# Side-chain changes in an antibody Fv directed at a P-II nitrogen regulator

Target, a P-II family nitrogen regulator from a Dehalococcoidia bacterium: MIKIEAVIKPEKATEIGMALMDAGVGGYFLSNVTGKGNEKGIEVTTGGTKKFRRATVPKTIITTVVDESQKEMVISILLKNAKTGDGEIGDGKIFISNVEEVIRVRTNERGKEAL

Starting Fv: VH: EVQLVQSGAEVKKPGASVKVSCKASGYTIIDYWMYWVRQAPGQGLEWIGEIRPFSGKTNFNEKFKSRATLTVDTSTSTAYLELSSLRSEDTAVYYCARGYVLKYWGQGTLVTVSS VL: DIQMTQSPSSLSASVGDRVTITCKASQNVKSVLAWFQQKPGKAPKGLIYSASRLYSGVPSRFSGSGSGTDFTLTISSLQPEDFATYYCQQLYSDPWTFGQGTKVEIK

Here is the predicted structure of the unmutated complex.
């Protein structure tokens, strides 16, 4: 099993979530975070002069854990939907990691049955 | 239950336009992408494009990009494909389909282009 | 554009037979591939997505396998209602493209 985490622009989260559910993904999580990259940051006006705050910018992490057979379909959905125009800085990154085991808290089911 | 009901058959002359409707029921049309596919008589299937009703964003097969328009009227739960500058090779059955993996299909609309 | 080529173009088989249809992509499409069934005069119906995953409500006699460029649809025990044309589709890259179809005739 694999965990797929996509750091995306917050405004894209709704459409990406809809596309994942429509493609048969069992579920996903959204986390609101702030991140730093090559972006200028949040524009702030102080004393009539525009400045860019160099700290962090709002991002959403969309997280799903899927079987290996769904990996490339999920990546395809994420890539197609996360881009702004033909692609921009800040459109996001996808992190893929192995999940040793999934355990359903309610039933103690383990592995694929717990997804 | 999800249903996609399309408008009736049409006969057009070369150079004209056609507008095919696809009425959705059993779900909220704004929540899911709508795809359009055609099938020439005795031939295989050809992807035309897609619309994301939530944002109104569209994406097209380059072959159709200059001639095709996709819209959704959420008040009537109806998607539309308009194809202009018709040629005889545009004679086909036109389908709407819902979902990234094309799970649900309309019944098809035959468009015949002849002199 | 990624070309999808199916084999055979048509086949005849008896009820109960194991039927195998292949689909070859001109480029690597990973596992981002679907299979559809179309009966005469009807719209296509989804069978398999992500190369091997069944759509909800599709009988377990249908199975899919493969990755990269070579894919297979298998019907383990052909039933009378399986008379149809079958299409593969890649969803890896725009434009999405379909195979030319395989007609399965019972008998």
């Amino acid at each position: 099993m694999i965990k797929i985490e996509a750091v995306i622009k917050p405004e894209k989260a709704t459409e990406i979530g809809m596309a994942l559910m429509d493609a048969g993904v069992g579920g996903y999580f959204l986390s609101n975070v702030t991140g730093k990259g090559n972006e200028k940051g949040i524009e702030v006006t102080t004393g009539g002069t525009k400045k860019f705050r160099r700290a962090t910018v709002p991002k959403t992490i969309i997280t799903t854990v899927v079987d290996e057979s769904q990996k490339e379909m999920v990546i395809s959905i994420l890539l197609k939907n996360a881009k702004t125009g033909d692609g921009e800085i800040g459109d996001g990154k996808i992190f893929i990691s192995n999940v040793e085991e999934v355990i359903r808290v309610r039933t103690n089911e383990r592995g694929k049955e717990a997804l | 239950e999800v249903q996609l009901v399309q408008s009736g058959a049409e006969v057009k002359k070369p150079g004209a336009s056609v507008k095919v409707s696809c009425k959705a029921s059993g779900y909220t049309i704004i929540d899911y992408w709508m795809y359009w596919v055609r099938q020439a008589p005795g031939q295989g299937l050809e992807w035309i494009g897609e619309i994301r009703p939530f944002s109104g964003k569209t994406n097209f097969n380059e072959k159709f990009k200059s001639r095709a328009t996709l819209t959704v009227d959420t008040s009537t739960s109806t998607a539309y494909l308009e194809l202009s500058s018709l040629r005889s090779e545009d004679t086909a059955v036109y389908y709407c389909a819902r979902g990234y993996v094309l799970k649900y299909w309309g019944q098809g609309t035959l468009v015949t282009v002849s002199s | 554009d990624i070309q999808m080529t199916q084999s055979p173009s048509s086949l005849s088989a008896s009820v109960g037979d194991r039927v195998t249809i292949t689909c070859k992509a001109s480029q690597n499409v990973k596992s981002v591939l679907a299979w559809f069934q179309q009966k005469p005069g009807k719209a296509p119906k989804g069978l398999i997505y992500s190369a091997s995953r069944l759509y909800s409500g599709v009988p377990s006699r249908f199975s899919g396998s493969g990755s990269g460029t070579d894919f297979t649809l298998t019907i383990s025990s052909l039933q009378p209602e399986d008379f149809a044309t079958y299409y593969c589709q890649q969803l890896y890259s725009d434009p999405w493209t379909f195979g030319q179809g395989t007609k399965v005739e019972i008998k």

The site is largely helical. In the starting design, VH Arg98 forms a salt bridge with target Asp22, while VH Glu50 and VL Asp94 pair with target Lys80. VH Tyr100, VH Val101 and VL Val32 lie against target Met73.

Binder residues carry a VH or VL label and are numbered sequentially along each chain; unlabelled residues belong to the target. All structures and binding outcomes here are predictions, with no measurements behind them. Each variant is built on, and compared with, the best design so far, called the working design.

## The CDR-H2 and CDR-H3 contacts

When VH Arg52 is changed to Lys, binding should stay about the same. The arginine rests against Glu15, whereas the lysine forms a salt bridge with it and a hydrogen bond to Asn81. VH Trp33 also trades contact with Lys80 for Ala19. The new polar contacts bring no clear advantage, and the change is not kept.

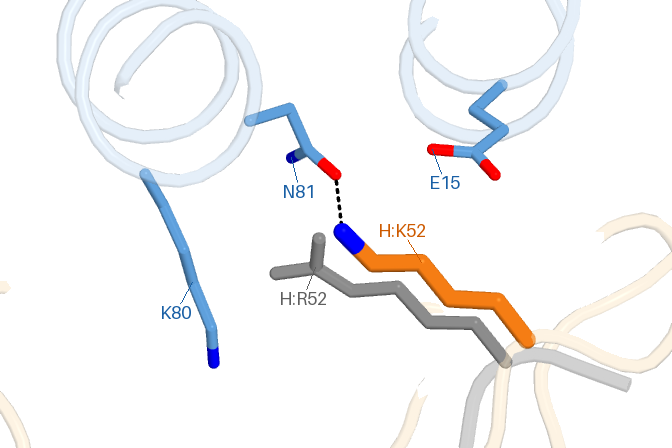
VH Arg52 to Lys, with the old side chain in gray, the new one in orange, and target Glu15, Lys80 and Asn81 in blue. Dashes in these pictures mark polar contacts in a single prediction; the text counts only contacts that most of the models share.

VH Ser55 to Glu with VH Tyr100 to Phe: predicted binding improves over the working design. VH Glu55 exchanges a backbone hydrogen bond to Glu15 for a salt bridge with Lys12, although it sits near Glu15's like charge. VH Phe100 loses the tyrosine's hydrogen bonds to Asp22 and Ser76 but lies against Met73, Ser76, Ile77 and Lys80, a surface that may suit a nonpolar ring. Either change could be responsible, and both are carried forward.

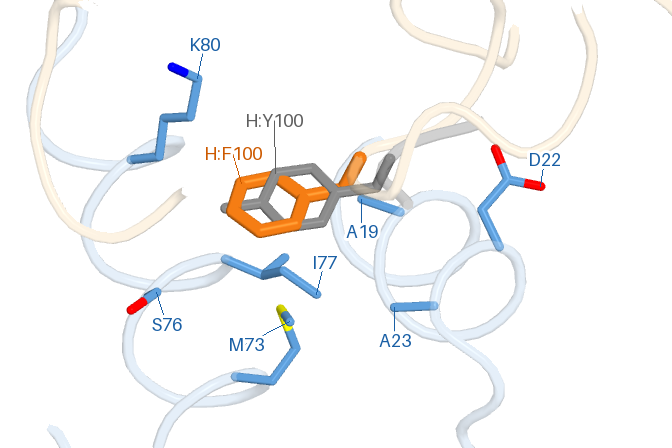
VH Tyr100 to Phe among target Ala19, Asp22, Ala23, Met73, Ser76, Ile77 and Lys80.

For VH Arg98 to Lys with VL Ser31 to Gly, the computed verdict is strongly destabilizing for binding. The lysine keeps the Asp22 salt bridge, and the glycine gives up only marginal contact with Ser69 and Glu72. Elsewhere, VH Trp33 loses its Glu15 hydrogen bond and Lys80 packing, and VH Arg52 releases the Lys80 backbone, while contacts form with Asn81 and Met73. These indirect shifts may matter, but neither change can be singled out, and both are dropped.

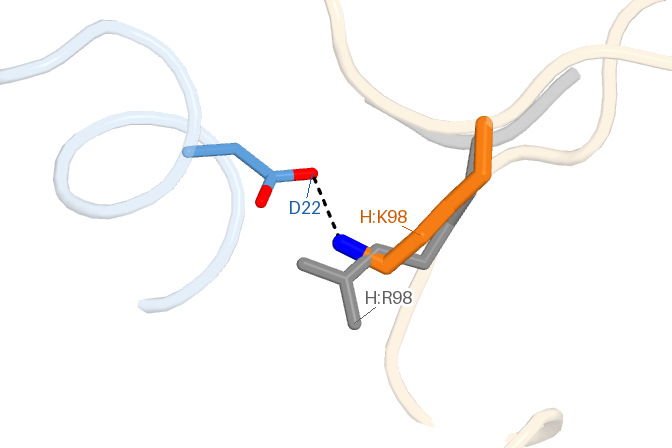
VH Arg98 to Lys beside target Asp22.

## The light-chain loops and accompanying VH positions

Our calculations indicate that VL Ser31 to Val with VL Arg53 to Ile disfavors complex formation. The valine gains packing against Glu72, as does VL Tyr49 against Met73. In the working design, however, VL Arg53 forms a salt bridge with Asp67 and a hydrogen bond to Ser69, and isoleucine retains only its Gln70 contact. The lost polar interactions probably outweigh the added packing, and the pair is set aside.

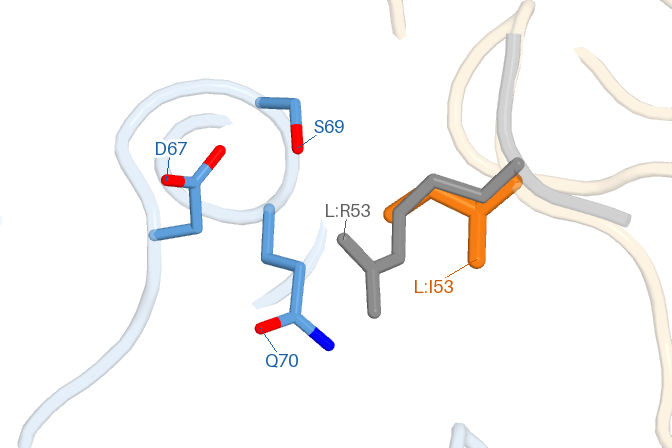
VL Arg53 to Ile with target Asp67, Ser69 and Gln70.

The binder is changed by VH Arg52 to His and VL Arg53 to Lys, and what follows is a large predicted impairment of binding. Beforehand, VH Arg52 hydrogen-bonds to Thr84 and the Lys80 backbone, and VL Arg53 engages Asp67 and Ser69. The shorter replacements may not reach these partners, but the variant cannot be placed reliably on the target, so its contacts are unknown. Neither change is kept.

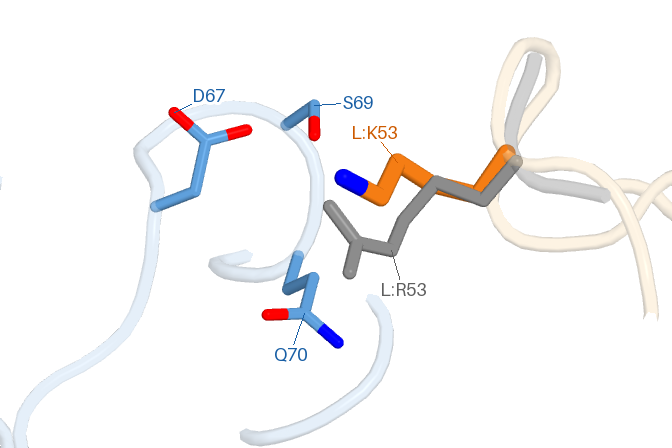
VL Arg53 to Lys with target Asp67, Ser69 and Gln70.

When VH Lys103 to Leu and VL Ser50 to Gly are applied, binding should remain essentially unchanged. Either side chain at VH position 103 only grazes Asp22. The glycine loosens the serine's contact with Met73, and VL Arg53 loses its Ser69 hydrogen bond. These losses appear tolerable, and the working design stands.

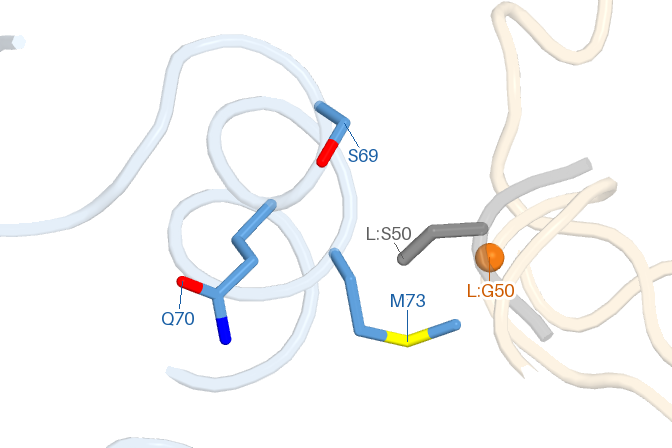
VL Ser50 to Gly near target Ser69, Gln70 and Met73.

VL Arg53 to Leu with VL Asp94 to Pro: predicted binding deteriorates sharply versus the working design. The changes remove the charges that pair with Asp67 and Lys80, and proline may also constrain CDR-L3. No dependable bound arrangement emerges, and the pair is dropped without its effects being separated.

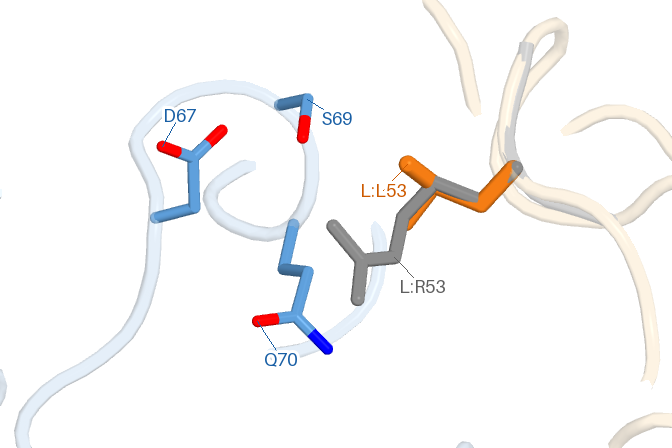
VL Arg53 to Leu with target Asp67, Ser69 and Gln70.

For VL Asp94 to Gln alone, the computed verdict is strongly destabilizing for binding. Glutamine can form hydrogen bonds but lacks the negative charge that pairs aspartate with Lys80. Although the variant's position on the target is uncertain, this isolated change suggests that the salt bridge is important. The aspartate stays.

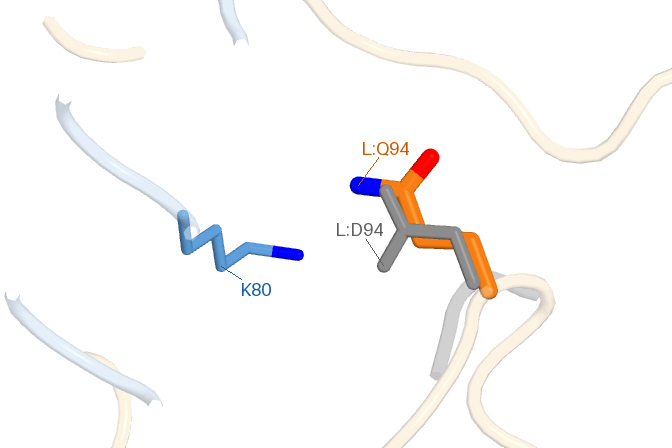
VL Asp94 to Gln beside target Lys80, with the variant laid onto the earlier design's pose.

## In and around the base of CDR-H3

Our calculations indicate that VH Lys103 to His is roughly neutral toward complex formation. A glancing contact with Asp22 disappears, while VH Trp33 gains a hydrogen bond to Asn81. As with leucine, the result suggests a peripheral position. The change is not adopted.

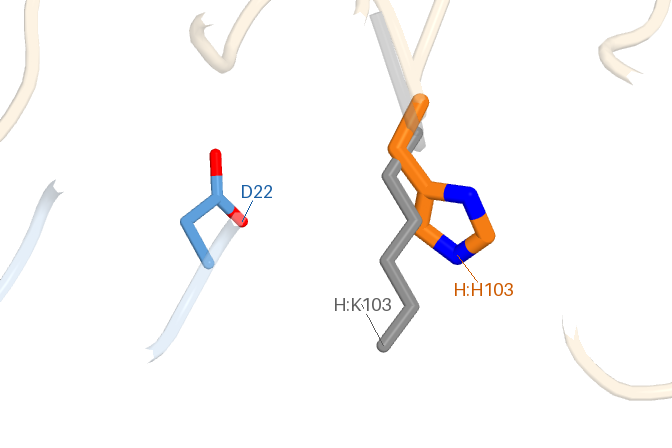
VH Lys103 to His near target Asp22.

The binder is changed by VL Tyr55 to Gln, with no net effect expected on binding. Neither residue makes lasting contact with the target, which probably explains the tolerance. The hydrogen bond from VH Arg52 to the Lys80 backbone is lost without evident cost, and the working design keeps its tyrosine.

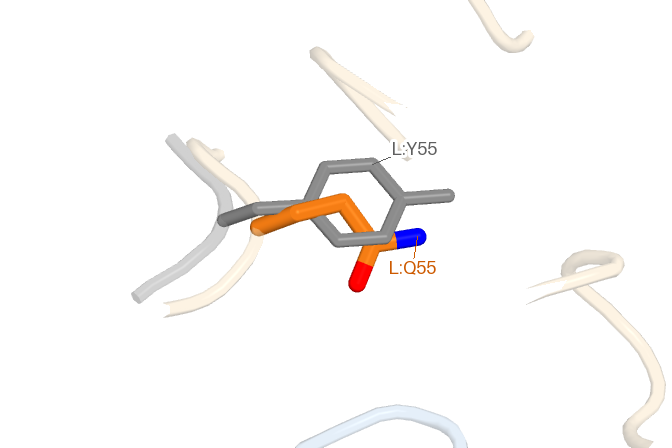
VL Tyr55 to Gln, with no target residue close enough to be drawn.

When VH Arg98 is changed to Glu, binding should weaken. The salt bridge with Asp22 gives way to neighboring negative charges. New contacts from VH Asp31 to Met18 and from VH Trp33 to Asn81 apparently fail to offset the lost attraction and likely repulsion, so the arginine is retained.

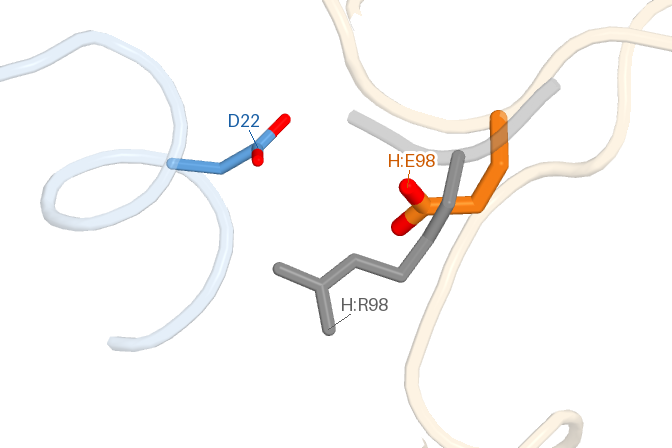
VH Arg98 to Glu beside target Asp22.

## Across the heavy-chain face

VH Tyr35 to Ile: predicted binding holds about steady versus the working design. The tyrosine only brushes Lys80, and isoleucine has no persistent target contact, while VL Leu91 gains packing against Met73. The ring seems to contribute little, and the change is not taken up.

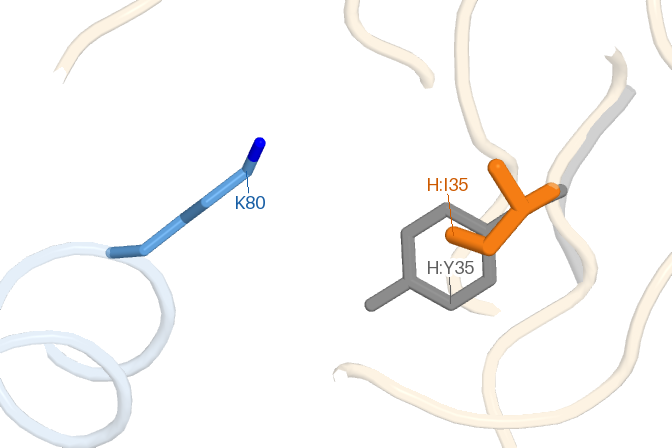
VH Tyr35 to Ile near target Lys80.

For VH Arg52 to Lys with VH Lys57 to Glu, the computed verdict is stabilizing for binding. VH Lys57 only skims Thr84 and Asp86, whereas the glutamate forms a salt bridge with Lys12, which VH Glu55 gives up. VH Lys52 keeps the hydrogen bond to the Lys80 backbone, loses the arginine's Glu15 and Thr84 contacts, and approaches the like charge of Lys12. Lysine alone was neutral earlier, which points toward the glutamate, but that background differed and the changes may cooperate. Both enter the working design.

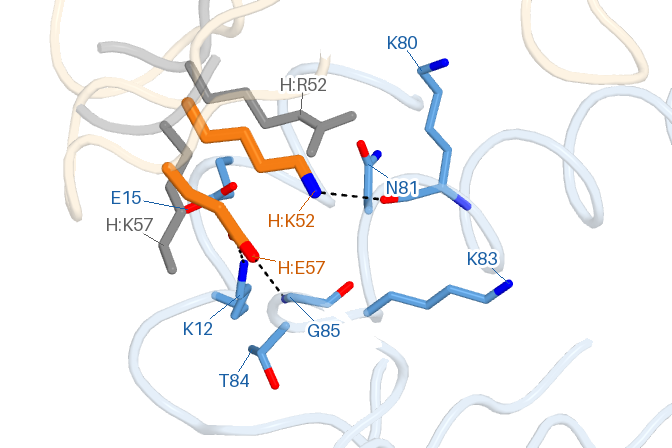
VH Arg52 to Lys and VH Lys57 to Glu with target Lys12, Glu15, Lys80, Asn81, Lys83, Thr84 and Gly85.

Our calculations indicate that VH Asp31 to Leu with VH Val101 to Asp strongly disfavors complex formation. In the working design, VH Asp31 touches Thr14 and VH Val101 sits against Ala23 and Met73. Burying a carboxylate on that nonpolar patch would plausibly be costly, but the variant yields no trustworthy complex and neither change is tested alone. Both are discarded.

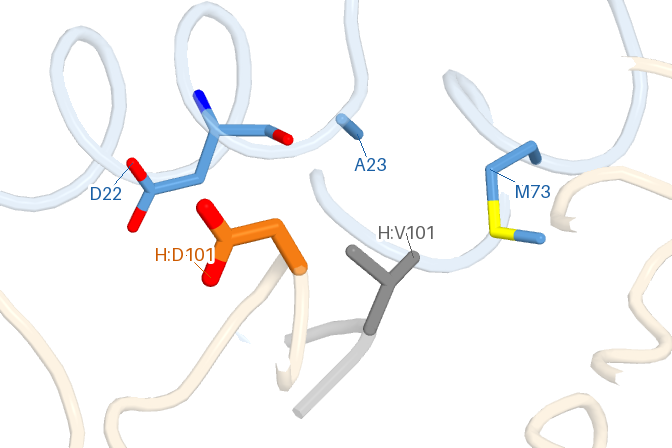
VH Val101 to Asp near target Asp22, Ala23 and Met73, with the variant laid onto the earlier design's pose.

The binder is changed by VH Trp33 to Ile, and what follows is a predicted enhancement of binding. Tryptophan hydrogen-bonds to Glu15 and lies against Glu15, Lys80 and Asn81; isoleucine touches only Asn81. VH Lys52 now packs against Glu15 and Asn81 and moves its hydrogen bond from the Lys80 backbone to that of Asn81, while VH Glu50 loses packing with Lys80. The smaller side chain may give the lysine room to settle. The change is kept.

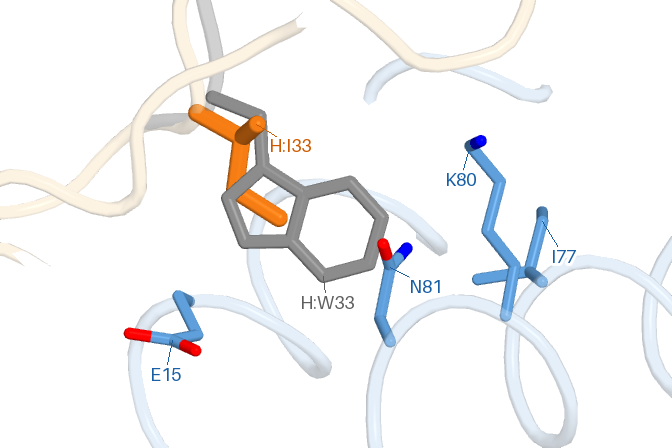
VH Trp33 to Ile with target Glu15, Ile77, Lys80 and Asn81.

## The whole interface

The best design overall: VH: EVQLVQSGAEVKKPGASVKVSCKASGYTIIDYIMYWVRQAPGQGLEWIGEIKPFEGETNFNEKFKSRATLTVDTSTSTAYLELSSLRSEDTAVYYCARGFVLKYWGQGTLVTVSS VL: DIQMTQSPSSLSASVGDRVTITCKASQNVKSVLAWFQQKPGKAPKGLIYSASRLYSGVPSRFSGSGSGTDFTLTISSLQPEDFATYYCQQLYSDPWTFGQGTKVEIK

It carries VH Trp33 to Ile, VH Arg52 to Lys, VH Ser55 to Glu, VH Lys57 to Glu and VH Tyr100 to Phe, with VL unchanged. It is predicted to bind far better than the starting design, and its interface is modelled with confidence.

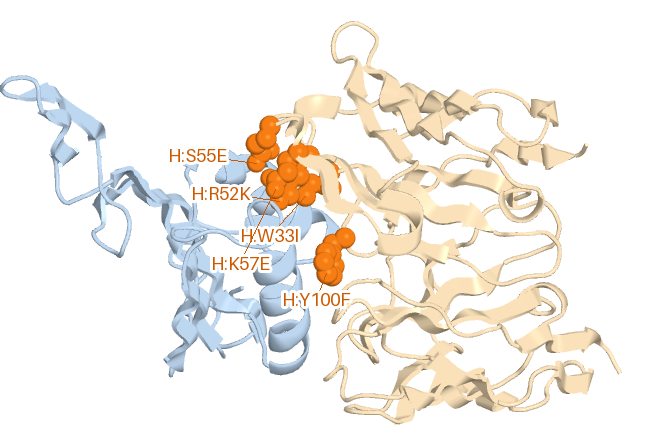
The final complex, with the target in pale blue, the binder in pale orange and the side chains that differ from the start as orange spheres.

The predictions favor a nonpolar center with complementary charges around it. VH Phe100, VH Val101 and VL Val32 cover the Met73 patch. Acidic VL Asp94 and VH Glu50 meet Lys80, and arginines at VH position 98 and VL position 53 meet Asp22 and Asp67, respectively. In the final model, VH Glu55 and VH Glu57 both pair with Lys12, and isoleucine is preferred to tryptophan at VH position 33 when VH Lys52 is present.

The clearest changes to avoid are neutralizing VL Asp94 and reversing the charge of VH Arg98. Paired changes also caution against replacing VL Arg53 or VH Arg98, even with lysine, and against placing an acid at VH position 101. VH positions 35 and 103 and VL positions 50 and 55 tolerate the replacements tried, with no predicted gain in binding.